Side-chain recognition between a minibinder and a DUF86 protein

The target was a DUF86 domain-containing protein from Hyphomicrobiales. Its site was a largely helical surface that mixed aliphatic side chains with polar and charged ones.

Target sequence: MAREFRHALGDTLEAIAGIERATTGKSFEDYQSDWLLKHAVQRAIEIISEASRALPEDVKAIRPEVPWPQVRTIGNVLRHEYHGLSDRIIWGVVIDELPALKMAILVLNEKFGSP

Starting minibinder, 70 residues: SSFYSKEEQRAMVKQEKSDYRMETINFAEAIEAAGEENGDKEGAESMLASLQESYVREMAEFNAKLAALQ

Predicted structure:
Amino acid sequence: MAREFRHALGDTLEAIAGIERATTGKSFEDYQSDWLLKHAVQRAIEIISEASRALPEDVKAIRPEVPWPQVRTIGNVLRHEYHGLSDRIIWGVVIDELPALKMAILVLNEKFGSP
Amino acid sequence: SSFYSKEEQRAMVKQEKSDYRMETINFAEAIEAAGEENGDKEGAESMLASLQESYVREMAEFNAKLAALQ
């Protein structure tokens, strides 16, 4: 029970850390022009989205400020629309949304994560 | 800092604004399609609402930039 979704918390933190390492100090123009970085960021967001589906509703309810429906949906969007995805919108997720999600996941990981 | 004239800067901002509008329309369509395919109306509606709020905010910022460059 706790062990199953605990792994998902870890996967989420690892994916966020990977995005942070790859994007620190970069501008939108740097991101937009970097084919490999764009694909890596998109895949990492898919991992975050998939991991959120493993979280029980009562666990997600501890951090209700997170837009959990949007977190689960973005993975579906990325898988469905791999052509012509908006670099600016995805970059906005990285800059404006991931920090708050990271804080929420850290709190959940402290409460439920690996001993 | 910019090496472009105000006229050139305005043209660049107008192009960026136009691109953002089209990208937002395409992204909204992708959200709708993904919601339908996965049977997740709640997720799609939530994401569309958030996208609309961001769009209004970003368009206001583009318009403010254009006003500052006239």

Every structure here was predicted, and every judgment of binding was drawn from those predictions without measurement. Initially, binder F27, I31, M47 and L51, on two helices, covered a patch formed by target I74, V77 and I89, while acidic binder residues paired with target R72 and R88. Each mutant was made from the template, the best design up to that point, and all substitutions were in the binder.

1. T24→Y + M47→H left the modelled likelihood of binding about the same. Position 24, in the first helix, still only grazed target I89. In the second helix, methionine had rested on target T73 and I74; histidine lay against Q70 and I74 and hydrogen-bonded to T73. Binder E42 lost its salt bridge and S46 its hydrogen bonds, possibly offsetting that gain. The starting design remained the template.

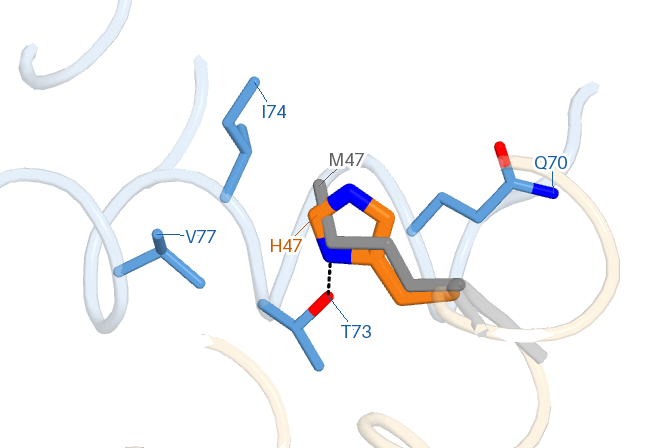
M47→H beside target Q70, T73, I74 and V77, with the old side chain gray, the new one orange and target residues blue. Here and below, any dashes link polar atoms that lie close in one sampled model; the text counts only contacts that most of the models share.

2. N26→R was expected neither to help nor to hurt, and was not kept. Neither side chain at this first-helix position held a steady contact with the target, although binder F27 gained one with target I74.

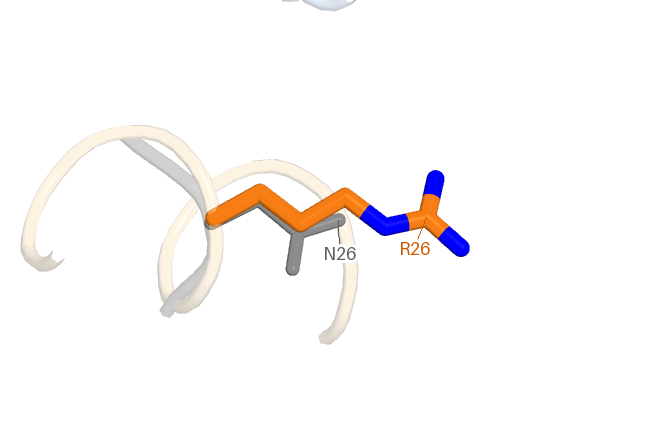
N26→R, with no target residue near enough to draw.

3. The S46→Y + L51→V mutant was less likely to bind, by the model. Serine's hydrogen bonds to target Q70 gave way to tyrosine leaning on target P69, while the shorter valine scarcely reached target I89, against which leucine had packed. Either loss along the second helix could have been responsible.

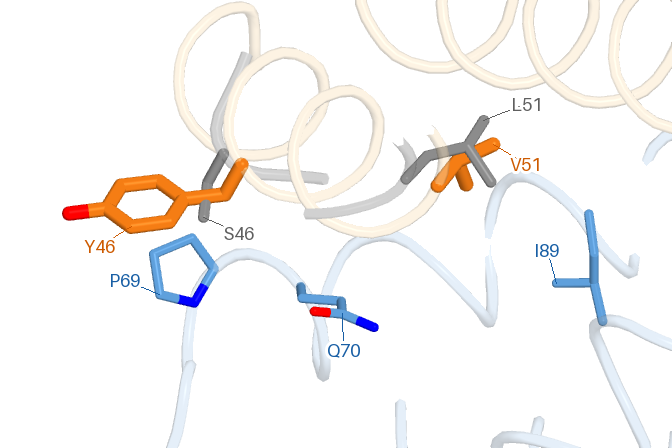
S46→Y + L51→V with target P69, Q70 and I89.

4. E16→L + F27→Y was expected to hurt greatly. Binder E16 had formed a salt bridge with target R88, and F27 had covered target V77 and I89. The mutant could not be placed reliably, so the missing charge and a hydroxyl introduced among nonpolar groups were only candidate explanations.

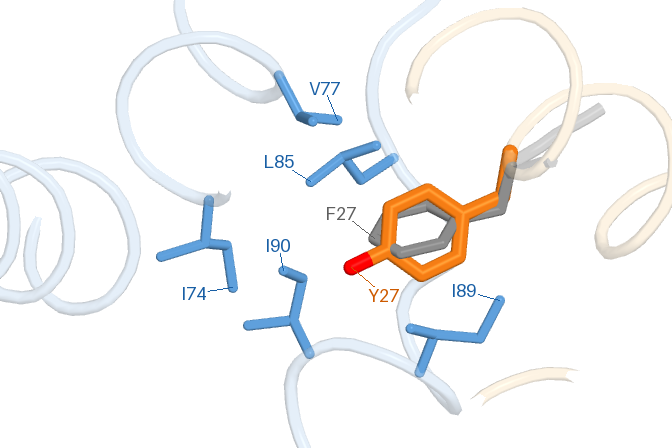
F27→Y among target I74, V77, L85, I89 and I90.

5. E23→Q + S50→T lowered the predicted chance of binding. Binder E23 had hydrogen-bonded to target S86, and binder S50 to target Q70. Both replacements could in principle form hydrogen bonds, but the model found no dependable arrangement of the complex, leaving the cause unresolved.

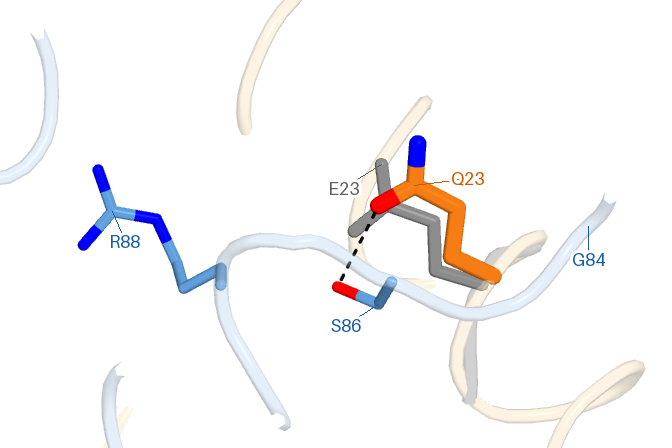
E23→Q near target G84, S86 and R88.

6. M47→L + S54→R made the design far more likely to bind, by the model. Leucine retained methionine's contacts with target T73 and I74 and added Q70. Where serine had lacked a steady partner, the long arginine reached target D96 and E97, forming salt bridges with both and a hydrogen bond to the backbone of target G92. Closer packing and complementary charge could both have contributed. This mutant became the template.

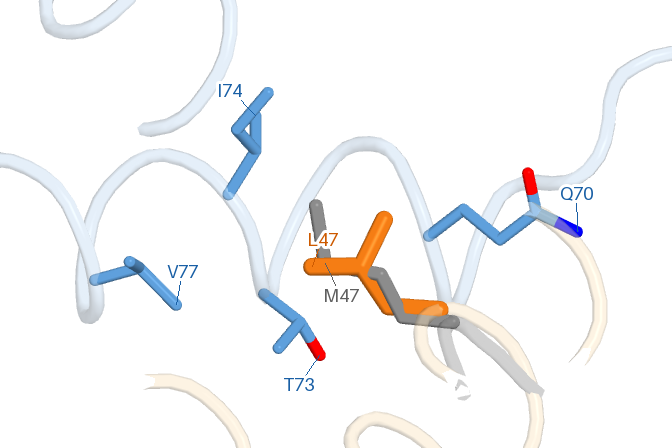
M47→L with target Q70, T73, I74 and V77.

7. L47→H was expected to hurt severely. Histidine still touched target Q70 and I74 and made a hydrogen bond to T73, but binder E42 lost its salt bridge to target R72, and binder E58 came close to the like-charged target D96. A polar ring apparently suited this partly nonpolar seat less well than leucine, despite the added bond.

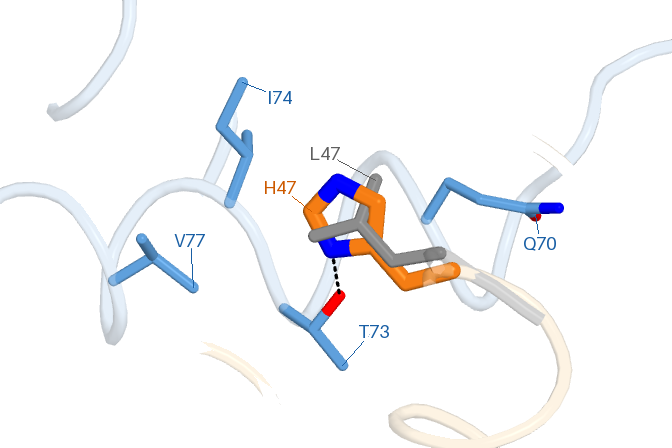
L47→H with target Q70, T73, I74 and V77.

8. With A34→L + D40→E, binding became less likely in the model. Leucine met the same target residues as alanine, N76 and V77. In the binder's loop, glutamate preserved the salt bridge to target R72, added another to target R53, and hydrogen-bonded to target T73 and N76. These gains may have been outweighed nearby, where binder E37 lost its hydrogen bond to target H80 and binder E42 its pairing with R72.

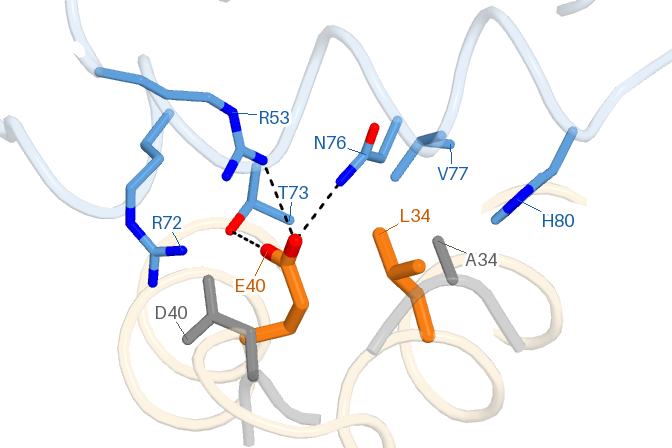
A34→L + D40→E with target R53, R72, T73, N76, V77 and H80.

9. R54→G was expected to hurt. Glycine surrendered all of arginine's contacts with target G92, D96 and E97, and new contacts elsewhere did not compensate. This single substitution supported a contribution from R54 itself, although glycine might also have loosened the second helix.

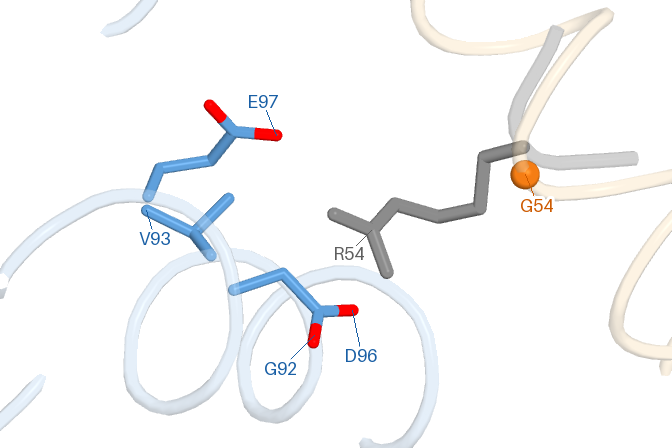
R54→G opposite target G92, V93, D96 and E97.

10. The model rated D40→Y + L47→A far less likely to bind. The loop's salt bridge to target R72 disappeared, as did leucine's packing against target Q70, T73 and I74. Neither new residue found a steady partner, and the binder sat differently, perhaps because two supports had been removed together.

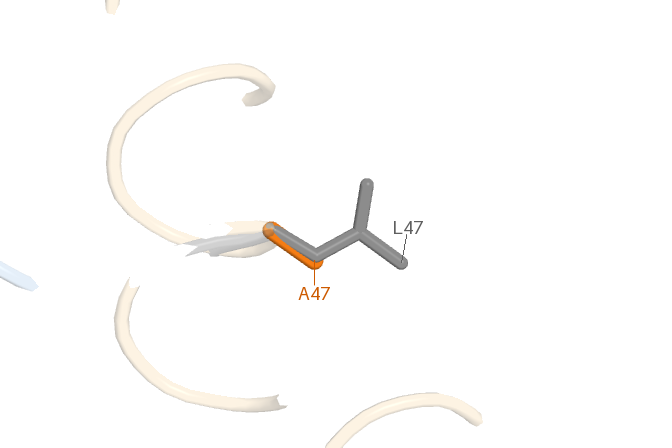
L47→A, with the old binder superimposed on the new pose and no target residue near enough to draw.

11. L51→Q made no appreciable difference to predicted binding and was not adopted. Glutamine lay against target I89 as leucine had, while binder R54 gained contact with target V93 and binder F62 with target R88. This second-helix position seemed to tolerate a polar side chain of sufficient reach.

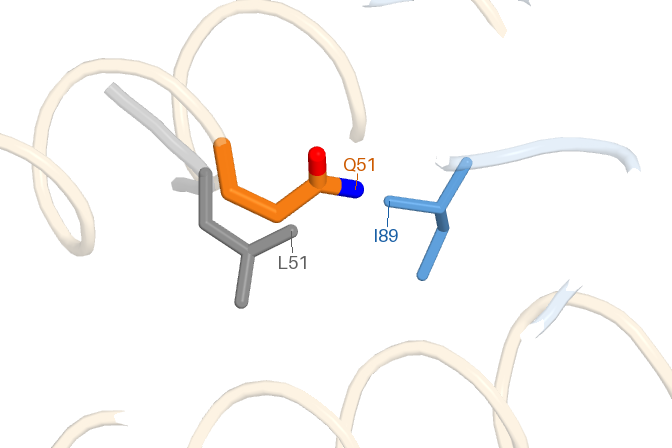
L51→Q beside target I89.

12. E42→Y reduced the modelled likelihood of binding. Near the start of the second helix, a salt bridge with target R72 was exchanged for ring packing against target P69, and binder S50 lost its hydrogen bond to target Q70. The aromatic contact appeared to be a poor replacement for these polar interactions.

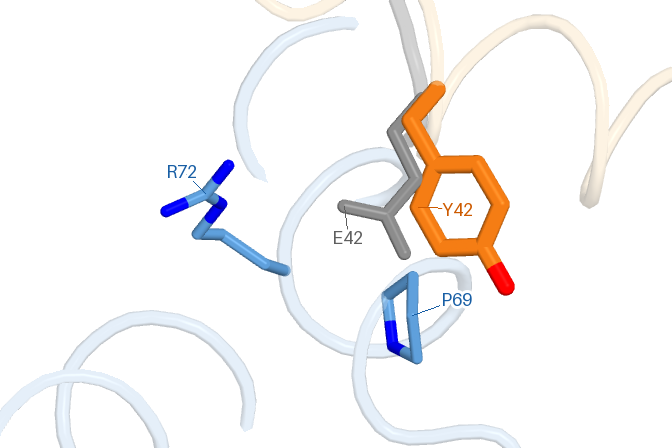
E42→Y with target P69 and R72.

13. E16→Y + N38→Q was expected to hurt. Binder E16 had no steady partner in this template, whereas tyrosine rested on target R88; glutamine maintained asparagine's contact with target N76. Since no contact was lost, the interface offered no clear explanation.

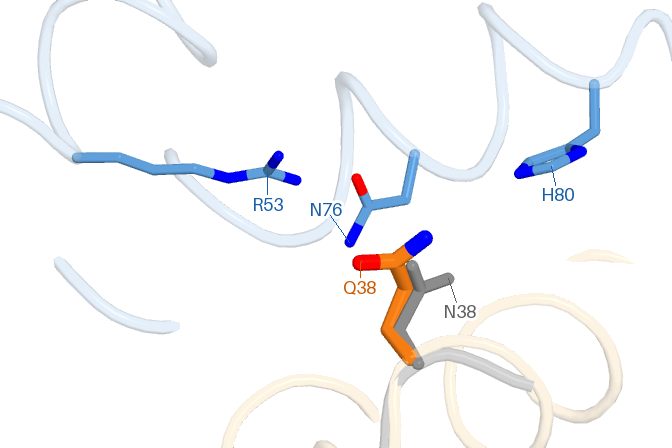
N38→Q near target R53, N76 and H80.

14. N26→R, now in the presence of L47 and R54, was expected to help. Asparagine had lacked a steady contact, and arginine merely brushed target L85. Binder F27 gained contact with target E81, while binder E16 approached the like-charged target E29. These small shifts did not readily explain why a previously neutral substitution was now favored. The mutant became the template.

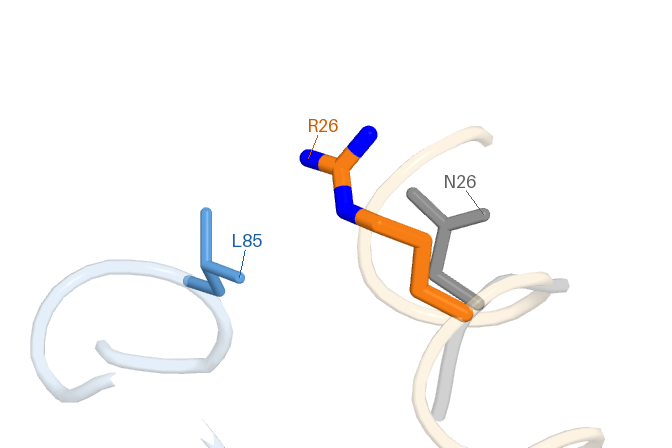
N26→R beside target L85.

15. Y20→D + T24→M left the design much less likely to bind, by the model. Aspartate replaced tyrosine's packing against target R88 with a salt bridge, and methionine engaged target I89 more fully than threonine had. Binder E23, however, lost contact with target L85 and the backbone of D87 while gaining a hydrogen bond to target S86. Loss of the ring or this rearrangement might have been costly, but the two substitutions were not separated.

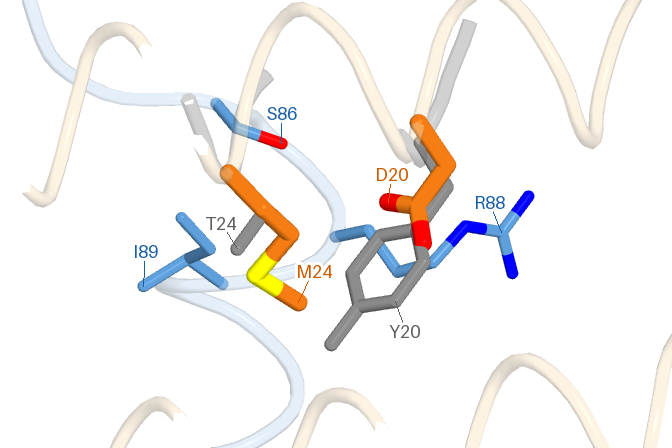
Y20→D + T24→M with target S86, R88 and I89.

16. L47→S was expected to hurt. The small polar serine retained only target T73 among leucine's partners, giving up Q70 and I74. On the other helix, binder E23 lost its hydrogen bonds to the backbone of target D87 and R88. An underfilled seat at position 47 was a plausible cause.

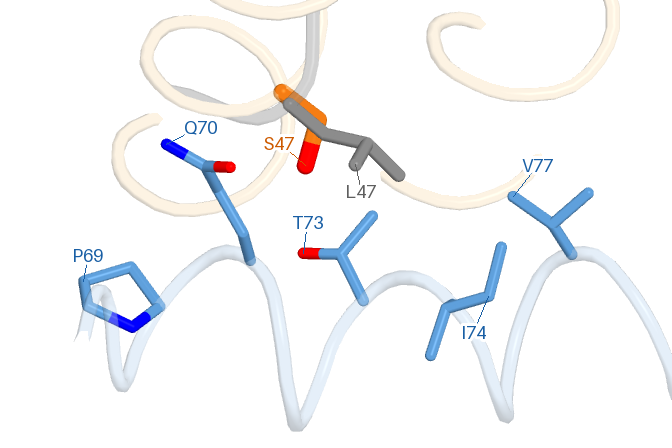
L47→S with target P69, Q70, T73, I74 and V77.

17. For L47→A + R54→E, the predicted chance of binding fell sharply. Alanine lost the packing around target T73 and I74, glutamate lost the links to target G92, D96 and E97, and the binder adopted another pose. Reduced packing and repulsion from the target's acidic pair could both have played a part.

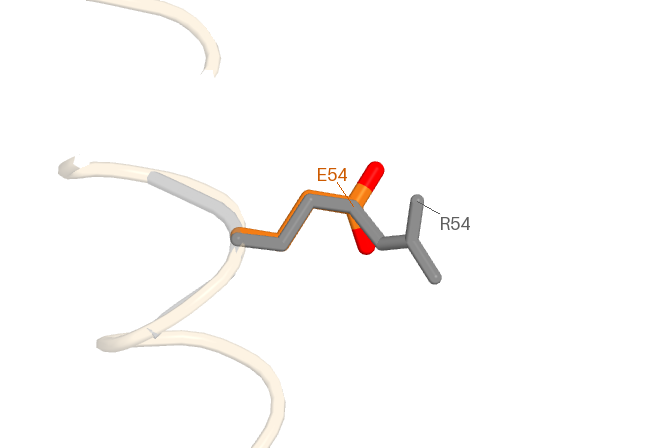
R54→E, with the old binder overlaid on the new pose and no target residue near enough to draw.

18. G43→E was expected to hurt badly. This second-helix glycine had lightly touched target P69, R72 and T73, and the mutant yielded no trustworthy placement. There was probably too little room for glutamate, whatever attraction R72 might have offered.

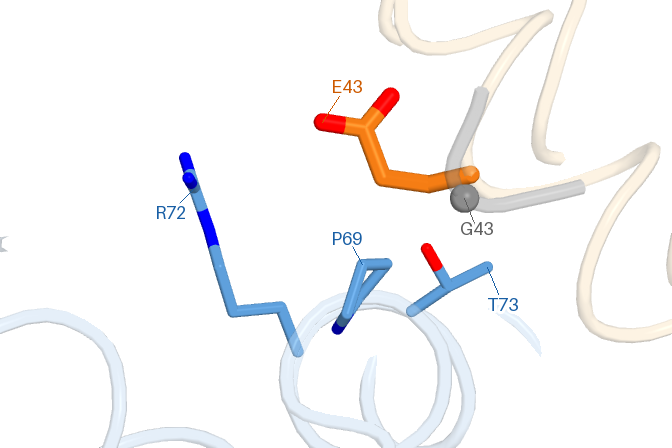
G43→E with target P69, R72 and T73.

19. The T24→W mutant was less likely to bind, by the model. For all its bulk, tryptophan only skimmed target I89, as threonine had. Binder F27 gained contact with target I90 and binder R57 a salt bridge with target D96, so the contacts did not account for the decline.

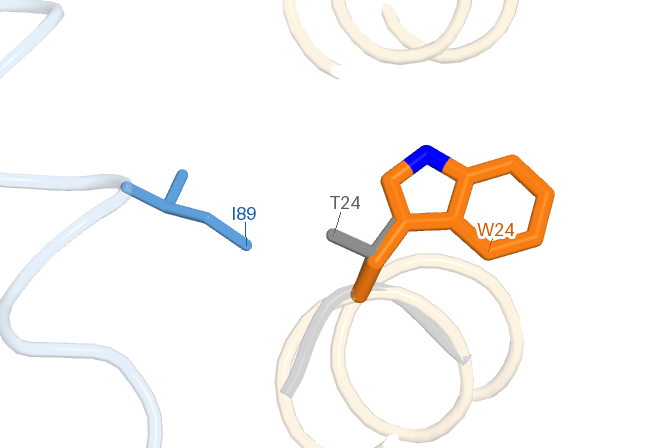
T24→W beside target I89.

The best design was mutant 14, carrying N26→R + M47→L + S54→R. By the model it was far more likely to bind than the starting design, and its interface was predicted with confidence.

Final sequence: SSFYSKEEQRAMVKQEKSDYRMETIRFAEAIEAAGEENGDKEGAESLLASLQERYVREMAEFNAKLAALQ

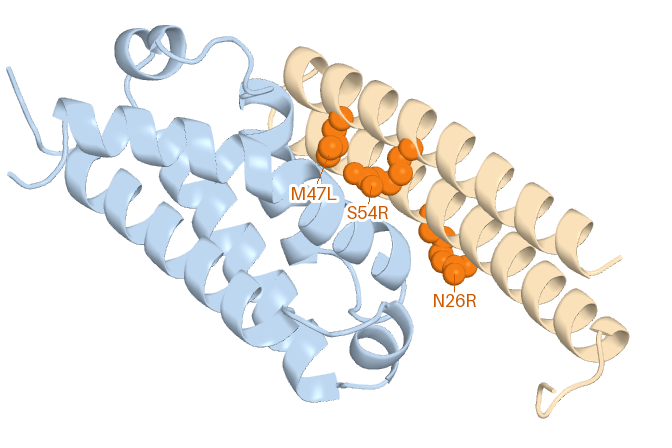
The final complex, with the target pale blue, the binder pale orange and the side chains from N26→R + M47→L + S54→R as orange spheres.

The predictions favored a nonpolar center bordered by matched charges. At binder position 47, leucine against target Q70, T73 and I74 was preferred to histidine or serine. Binder F27, I31, A34 and L51 covered the surface around target V77 and I89, with glutamine tolerated at 51. At one border, arginine at 54 complemented target D96 and E97; at the other, acidic residues at 40 and 42 faced target R72. Arginine at 26 was favored only once L47 and R54 were present, for unclear reasons.

The favored interface also retained binder Y20 against target R88, binder E23 bonded to the backbone of target D87 through I89, binder E37 bonded to target H80, and serines at 46 and 50 bonded to target Q70, although none of these was changed alone. The predictions argued against shrinking position 47, removing the charge at 42 or 54, replacing glycine 43 with a side chain as large as glutamate, or placing tryptophan at 24. They also gave little reason to pursue an extra hydrogen bond or salt bridge at the expense of established contacts.